Designing an antibody against a Staphylococcus threonine aldolase

The surface this antibody Fv covers on Staphylococcus L-threonine aldolase is a stretch of strands and loops flanked by helices, with aromatic, aliphatic and charged side chains all on offer. Every structure and outcome below is a computed view of the interface, and none comes from a lab measurement.

The target, possibly a single domain of the enzyme: MTYIFKISKHAINMARKVKQGFIDKGYQLYFDSPTNQQFIILHEDKIKELEQKVKFAIWEKYDDNHRVVRFATSWATTEEQVEKLLSLI

The starting Fv: VH: EVQLVESGGDLVKPGGSLKLSCAASGFTDKFYADSWVRQTPDKRLEWVATIAGLRKTSYYPDSVKGRFTISRDNAKNTLYLQMSSLKSEDSAMYYCARTGPEDELFRMYWGQGTLVTVSA VL: DIVMTQSPSSLTVTAGEKVTMSCTSSQSLGEGDFADNFATWYQQKPGQPPKVLIYWVDIRDSGVPDRFTGSGSGTDFTLTISSVQAEDLAVYYCQNEEQPIWTFGGGTKLELK

Predicted complex (target, then binder):
Amino acid sequence: MTYIFKISKHAINMARKVKQGFIDKGYQLYFDSPTNQQFIILHEDKIKELEQKVKFAIWEKYDDNHRVVRFATSWATTEEQVEKLLSLI
Amino acid sequence: EVQLVESGGDLVKPGGSLKLSCAASGFTDKFYADSWVRQTPDKRLEWVATIAGLRKTSYYPDSVKGRFTISRDNAKNTLYLQMSSLKSEDSAMYYCARTGPEDELFRMYWGQGTLVTVSA
Amino acid sequence: DIVMTQSPSSLTVTAGEKVTMSCTSSQSLGEGDFADNFATWYQQKPGQPPKVLIYWVDIRDSGVPDRFTGSGSGTDFTLTISSVQAEDLAVYYCQNEEQPIWTFGGGTKLELK
Repeated sequence: MTYIFKISKHAINMARKVKQGFIDKGYQLYFDSPTNQQFIILHEDKIKELEQKVKFAIWEKYDDNHRVVRFATSWATTEEQVEKLLSLI
Repeated sequence: EVQLVESGGDLVKPGGSLKLSCAASGFTDKFYADSWVRQTPDKRLEWVATIAGLRKTSYYPDSVKGRFTISRDNAKNTLYLQMSSLKSEDSAMYYCARTGPEDELFRMYWGQGTLVTVSA
Repeated sequence: DIVMTQSPSSLTVTAGEKVTMSCTSSQSLGEGDFADNFATWYQQKPGQPPKVLIYWVDIRDSGVPDRFTGSGSGTDFTLTISSVQAEDLAVYYCQNEEQPIWTFGGGTKLELK
């Protein structure tokens, strides 16, 4: 119990930093996720730029020029990884 | 308590059609990915369809693409699998599965299954 | 597409023994920044649907006993049961999600002597 809670708390903390970073830069959330998975609507051009430097998942098509992308965090996610992502948006 | 209940499994002839349902209850979020996974008589698990997101994008493996259609009625909280051009290799226990937010984790839930038998 | 290969296909052991089973992915997992997919382990007891046992390599689902331990990295993942009990009779599957595609291993059947 305590071990699982600590891992889940860290993943959630990193996900909240990711979410807030996208919000601060004016991006649209697909929905307001409370979990370790964050879903962001990104333009195709931004996706092409980001995927050169950071790995993330494609969730679904949003419209002709936008897709929903997923950023998942885990117990292994570091603050340095989050800072790198946020420096690129 | 969250629950997924499949129904509609039946004995059908090759070339026939069948529609499966999966009733969801107790879920409080609206942002789910829902899937059908089948278990064949040799006990292998095979993914057969996913419908994801508010816009309901659907995905299929090649083995069922063009024959199966996944759909979801959010008002009824019910997932469907429309199967057509059924083959003997489609005989399986069909499970629905739902992935979505729970207690700050993205969790997966499974139903109990509904049996489909395709036999001459 | 990622292929998940499980070994052995079956194990027969005595209650109280330690067992280890393996799952190998055709591509390295856990290298993906925010795209990481990790092995998920399922337990399926006779006559029941699959139940998530361990997700993200080593995180036990709610209510899973401490005797179940997941480990691994890269392409090689293991499920260990430190002291097998009668209720552990099941088939164990590993799974990887390469969104939106789910890929399952062929299973390891655990039997008690």

HC and LC mark the binder's heavy and light chains, numbered sequentially along each chain rather than by an antibody scheme. Initially, the HC loops lie around target Phe31, Phe39 and Trp59, while LC CDR1 runs beside target Val54 through Phe56. Each step mutates the running best and is compared with it.

1. Does the combination of leucine in place of HC Arg55, tyrosine in place of LC Ala35 and phenylalanine in place of LC Arg60 favour or disfavour binding? It is predicted to disfavour it. HC Arg55 rests on target Tyr62 and hydrogen-bonds to its backbone, which a leucine side chain cannot do. LC Ala35 fits against target Phe56 and shares a backbone hydrogen bond with target Lys55, so tyrosine may crowd it. LC Arg60 only grazes target Ile4. The variant has no reliable pose, and the blame cannot be divided.

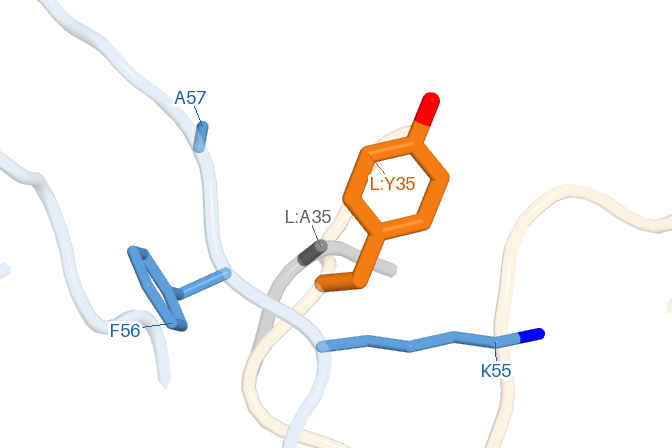
Tyrosine in place of LC Ala35 beside target Lys55 and Phe56, with old side chains gray, new ones orange and target residues blue. Only one of the repeated predictions is pictured each time, with dashes for its possible hydrogen bonds; the description keeps to bonds found in a majority of the models.

2. Are glycine in place of HC Pro101, valine in place of LC Phe34 and methionine in place of LC Ile59 an upgrade? No, they are a large predicted downgrade, with no dependable placement. HC Pro101 contacts target Phe31, and LC Ile59 meets target Ile7. LC Phe34 nestles among target Val54, Phe71, Thr73, Gln81, Val82 and Leu85. Valine may underfill that largely hydrophobic pocket, though glycine could also loosen HC CDR3.

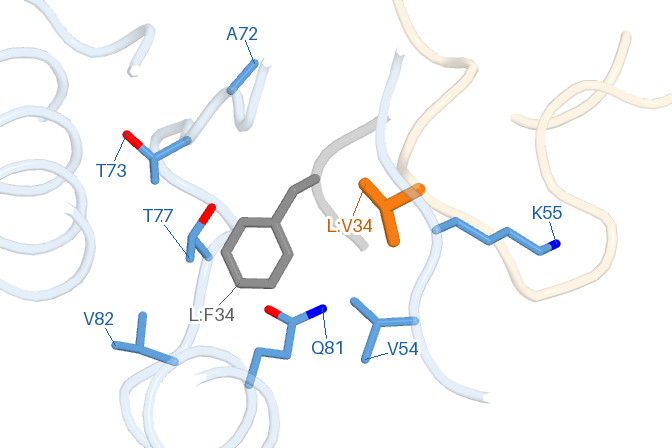
Valine in place of LC Phe34, overlaid on the earlier pose near target Val54, Gln81 and Val82.

3. Is serine in place of LC Phe34 better, worse or a tie? Far worse, in the prediction, and this mutation acts alone. Phenylalanine's backbone hydrogen-bonds to target Lys55 and Ala72. Serine could in principle do the same, yet no convincing pose emerges. The likely loss is the ring, since a small polar side chain buries little of the pocket.

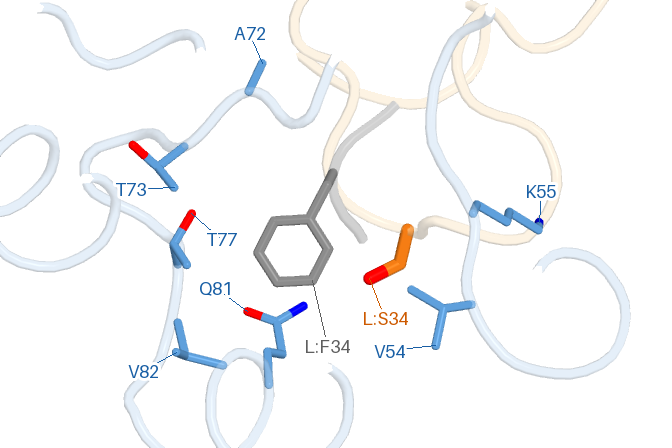
Serine in place of LC Phe34, overlaid on the earlier pose near target Val54, Lys55 and Ala72.

4. Are methionine in place of HC Tyr59, leucine in place of LC Phe34 and glutamine in place of LC Ala35 beneficial, detrimental or neutral? They are computed to be strongly detrimental. Methionine lacks the hydroxyl that HC Tyr59 offers the backbone of target Trp59. Meanwhile, the pocket loses its ring and a longer, polar residue arrives beside target Phe56. Any of these could contribute, and the pose is unresolved.

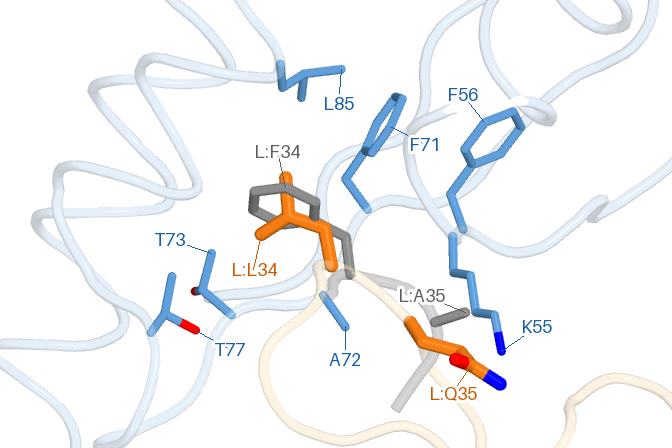
Leucine and glutamine in place of LC Phe34 and Ala35, near target Phe56, Phe71 and Leu85.

5. Do serine in place of LC Asp33 and histidine in place of LC Phe34 favour or disfavour binding? The prediction strongly disfavours them. LC Asp33 lies against target Val54 and Lys55 and hydrogen-bonds to the latter's backbone, which serine may struggle to reach. Histidine keeps a ring but brings polar nitrogens into greasy surroundings. With the docking uncertain, both explanations remain inferences.

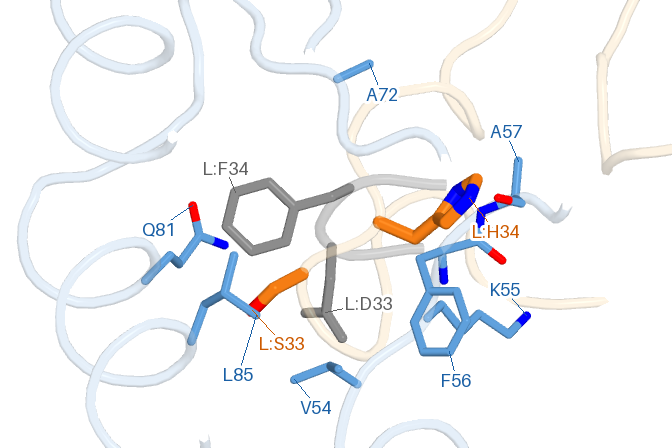
Serine and histidine in place of LC Asp33 and Phe34, near target Val54, Lys55 and Leu85.

6. Are aspartate in place of HC Tyr59, valine in place of HC Glu104 and glycine in place of LC Phe34 an upgrade? No, the modelled downgrade is large. HC Glu104, in CDR3, touches target Ile12 and forms a salt bridge with target Arg16, which valine cannot supply. Aspartate lacks tyrosine's reach toward target Trp59, and glycine offers the pocket nothing. No trustworthy pose remains to separate these effects.

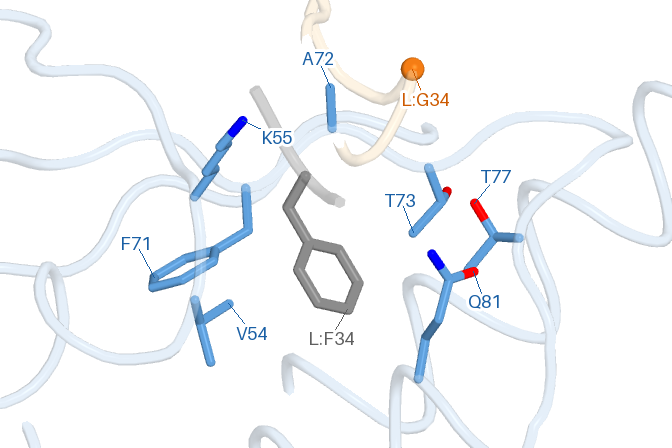
Glycine in place of LC Phe34, overlaid on the earlier pose near target Val54, Phe71 and Thr73.

7. Does lysine in place of HC Leu105 come out better, worse or tied? Worse, as computed. This CDR3 leucine merely brushes target Thr35, so its contacts do not explain why the variant fails to settle into a clear pose. Perhaps it supports the loop, or a positive charge is unwelcome here.

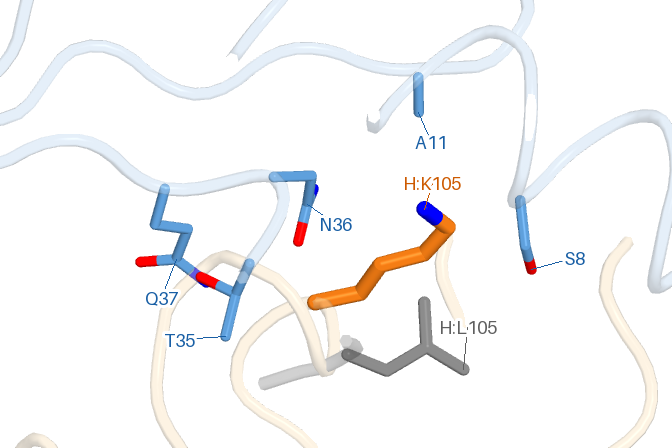
Lysine in place of HC Leu105, overlaid on the earlier pose near target Thr35, Asn36 and Gln37.

8. Are lysine in place of HC Phe31, leucine in place of HC Phe106 and valine in place of LC Phe34 beneficial, detrimental or neutral? Heavily detrimental, the prediction says, and the pose is doubtful. HC Phe31 meets the target's own Phe31, while HC Phe106 covers target Thr35, Gln37 and Phe39. Removing both rings along with the one in the pocket probably costs packing on both chains.

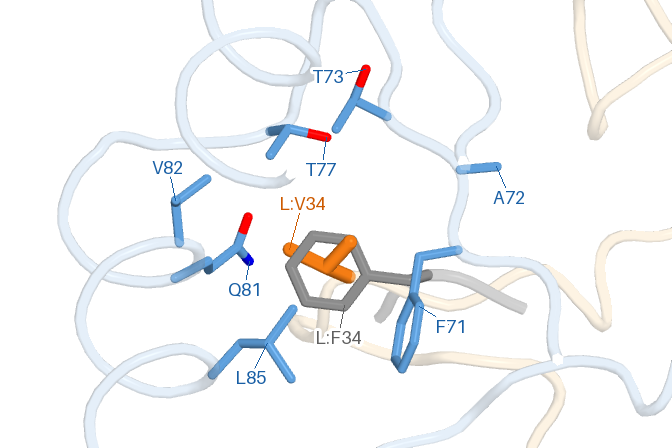
Valine in place of LC Phe34, near target Phe71, Val82 and Leu85.

9. Do isoleucine in place of LC Phe34 and serine in place of LC Asn37 favour or disfavour binding? They disfavour predicted binding. LC Asn37 has no lasting target contact, although it might shape CDR1. Isoleucine preserves the hydrophobic character of LC Phe34 without its flat shape, and the variant cannot be placed with certainty.

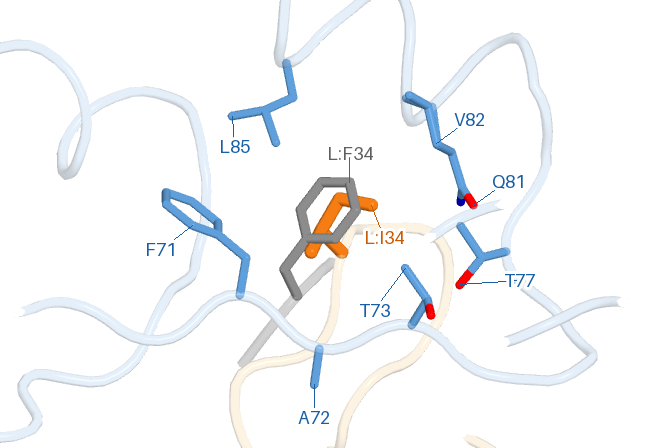
Isoleucine in place of LC Phe34, near target Phe71, Thr73 and Val82.

10. Is leucine in place of LC Phe34, by itself, an upgrade? No, it is a predicted downgrade, again without a secure pose. The drop is smaller than with serine, suggesting that hydrophobic bulk partly substitutes for the ring against target Phe71 and Leu85. It is also smaller than in step 4, implicating the accompanying mutations there. The starting design is still the running best.

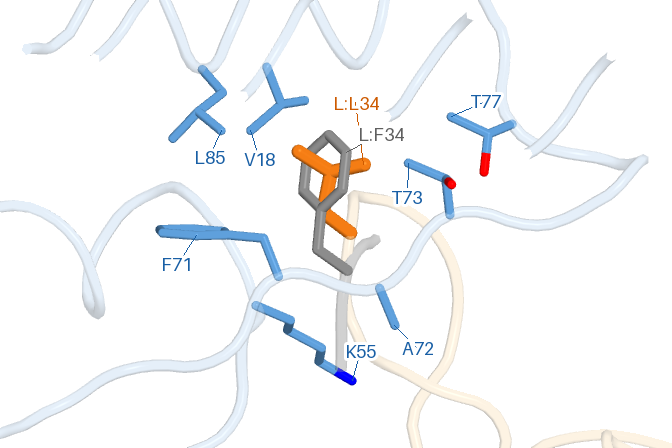
Leucine in place of LC Phe34, near target Val18, Phe71 and Leu85.

11. Is tryptophan in place of LC Asp36 better, worse or a tie? Better, by prediction. The aspartate makes no consistent contact, whereas tryptophan spreads across target Ala72, Thr73, Ser74 and Ala76. These small residues plausibly leave room for a broad ring. The other chain gains too: HC Phe31 reaches target Trp59, HC Pro101 target Phe39, and HC Glu104 target Thr35. This becomes the running best.

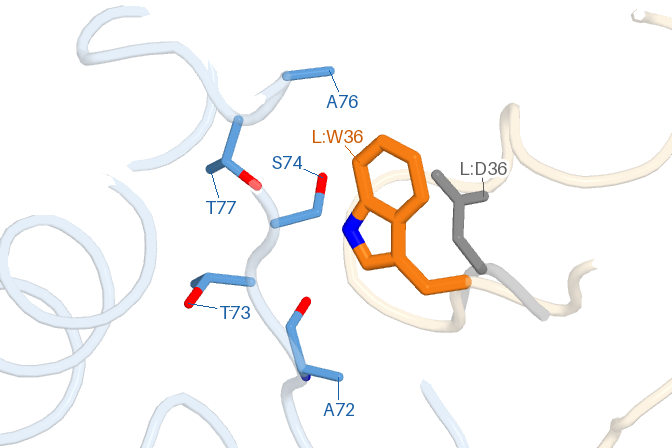
Tryptophan in place of LC Asp36, beside target Ala72, Thr73, Ser74 and Ala76.

12. Are isoleucine in place of HC Leu54 and leucine in place of LC Ile59 beneficial, detrimental or neutral? Roughly neutral in the model. The pose shifts, and neither new residue holds a contact. Gone are HC Leu54's backbone hydrogen bond to target Tyr30 and LC Ile59's faint touch on target Ile7. HC Phe31 also leaves target Tyr30 and Trp59, and HC Pro101 leaves target Phe39. The contacts do not explain why this costs so little, and neither mutation is kept.

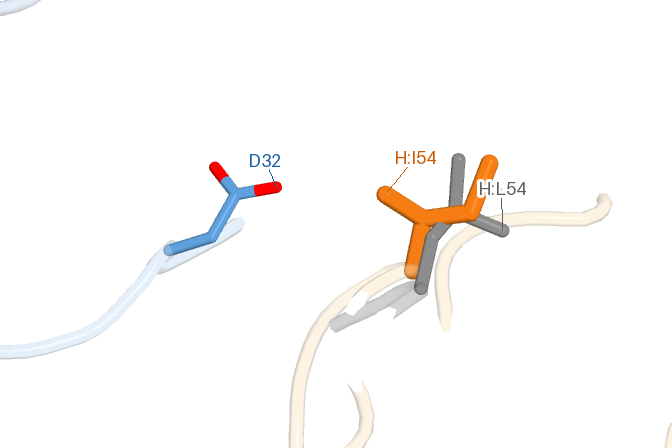
Isoleucine in place of HC Leu54 near target Asp32, with the old binder overlaid on the new pose.

13. Do phenylalanine in place of HC Tyr32, serine in place of HC Ala52 and phenylalanine in place of HC Gly100 favour or disfavour binding? They strongly favour predicted binding. The pose moves, and where tyrosine only skimmed target Trp59, HC Phe32 sits against target Phe31, Phe39 and Trp59, contacts suited to a nonpolar ring. HC Phe31 withdraws from this aromatic cluster. HC Ser52 grazes target Tyr30, and HC Phe100 has no regular contact. Elsewhere, HC Leu54 meets target Phe31, HC Arg55 meets target Tyr30, and HC Tyr59 hydrogen-bonds to target Glu60. The mutations share the credit and all carry forward.

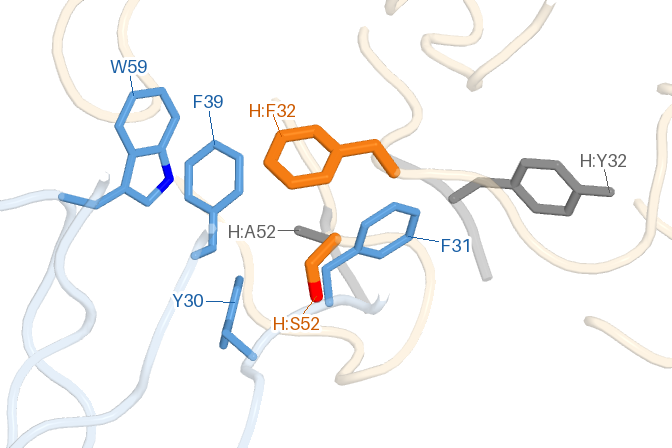
Phenylalanine and serine in place of HC Tyr32 and Ala52 near target Tyr30, Phe31, Phe39 and Trp59, with the old binder overlaid on the new pose.

14. Are arginine in place of HC Gly53 and leucine in place of LC Ile59 an upgrade? Yes, a predicted upgrade. Where glycine had no stable contact, arginine lies against target Phe31, a plausible partner for its long side chain. LC Leu59 firms up a glancing contact with target Ile4. HC Ser52 now hydrogen-bonds to target Glu60, and HC Phe32 and Leu54 settle on target Tyr30, although HC Leu54 leaves target Phe31 and HC Arg55 stops resting on target Tyr30 and Tyr62. Both mutations are kept, but leucine also featured in step 12's tie, so its own worth is unclear.

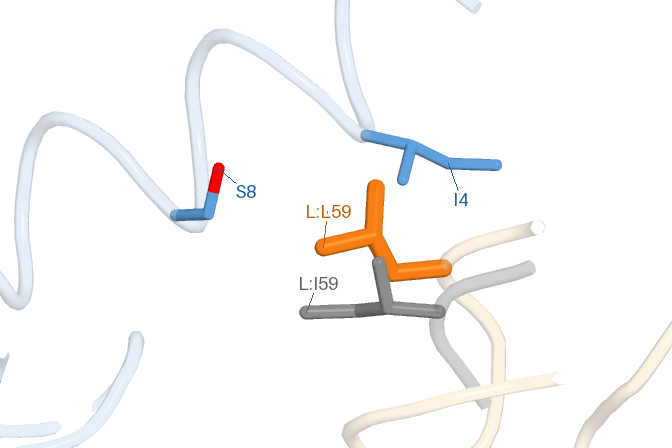
Leucine in place of LC Ile59, near target Ile4 and Ser8.

15. Are arginine in place of HC Ser52 and tryptophan in place of LC Asp33 better, worse or a tie? Worse, as modelled, despite attractive new contacts. Arginine trades serine's hydrogen bond with target Glu60 for a salt bridge and touches target Trp59. Tryptophan extends to target Gln81 and Lys84 but gives up the hydrogen bond to target Lys55's backbone. HC Thr57 and Tyr59 also lose their bonds to target Glu60 and Trp59, and HC Arg53 leaves target Phe31. These losses seem to outweigh the gains.

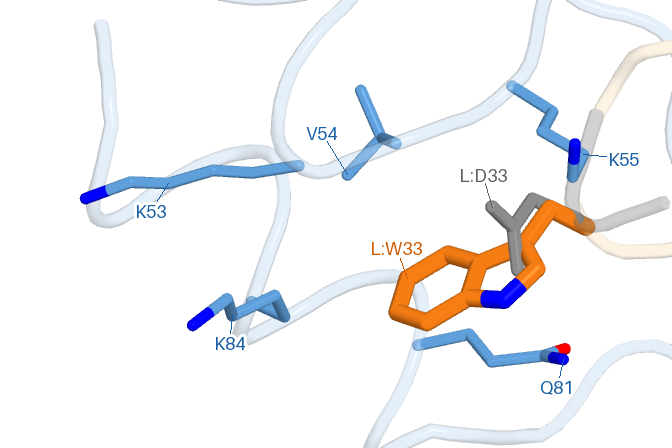
Tryptophan in place of LC Asp33, near target Val54, Lys55, Gln81 and Lys84.

16. Is phenylalanine in place of LC Asp33 beneficial, detrimental or neutral? The computed effect is strongly detrimental. The ring touches target Val54 and Lys84 but loses both the packing and the hydrogen bond at target Lys55. LC Phe34 slips off target Val54, and a new hydrogen bond from LC Trp36 to target Ser74 does not compensate. A small, charged hydrogen-bond acceptor appears to suit this lysine-rich edge better than a ring.

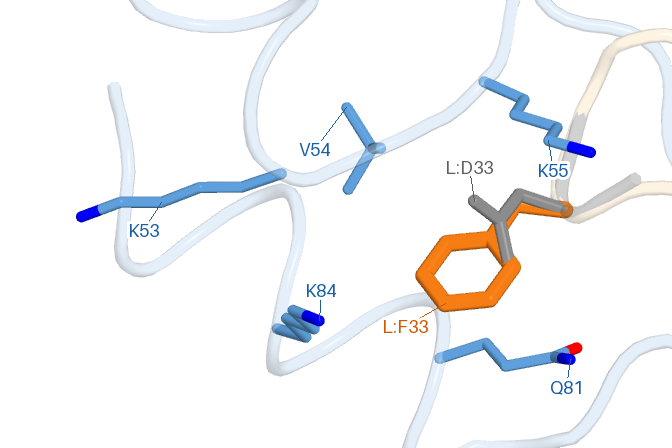
Phenylalanine in place of LC Asp33, near target Val54, Lys55 and Lys84.

The overall best is the design from step 14, predicted to be far better than the start and to have a well-defined interface. It carries HC Phe32, Ser52, Arg53 and Phe100, plus LC Trp36 and Leu59.

Its sequence: VH: EVQLVESGGDLVKPGGSLKLSCAASGFTDKFFADSWVRQTPDKRLEWVATISRLRKTSYYPDSVKGRFTISRDNAKNTLYLQMSSLKSEDSAMYYCARTFPEDELFRMYWGQGTLVTVSA VL: DIVMTQSPSSLTVTAGEKVTMSCTSSQSLGEGDFAWNFATWYQQKPGQPPKVLIYWVDLRDSGVPDRFTGSGSGTDFTLTISSVQAEDLAVYYCQNEEQPIWTFGGGTKLELK

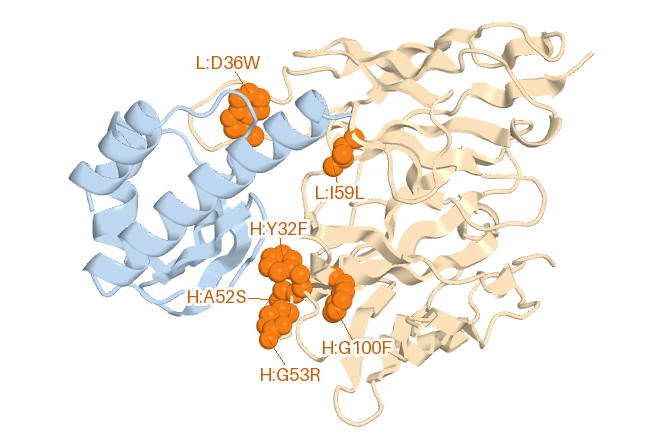
The final complex, with the target pale blue, the binder pale orange and side chains that differ from the start as orange spheres.

So what does this target want? The predictions favour phenylalanine at LC position 34, filling the pocket around target Val54, Phe71, Val82 and Leu85, with aspartate at LC 33 bonding to target Lys55's backbone and tryptophan at LC 36 covering target Ala72 through Ala76.

On the HC side, they favour a design with phenylalanine at position 32 in the target's aromatic cluster, arginine at 53 against target Phe31, and hydroxyl side chains at 52, 57 and 59 bonding to target Glu60 and Trp59. HC Phe106 adds packing and HC Glu104 pairs with target Arg16, though none of these positions was tested alone.

The predictions argue against smaller or polar residues at LC 34, aromatic rings at LC 33 and lysine at HC 105, and against buying new contacts at the expense of established hydrogen bonds.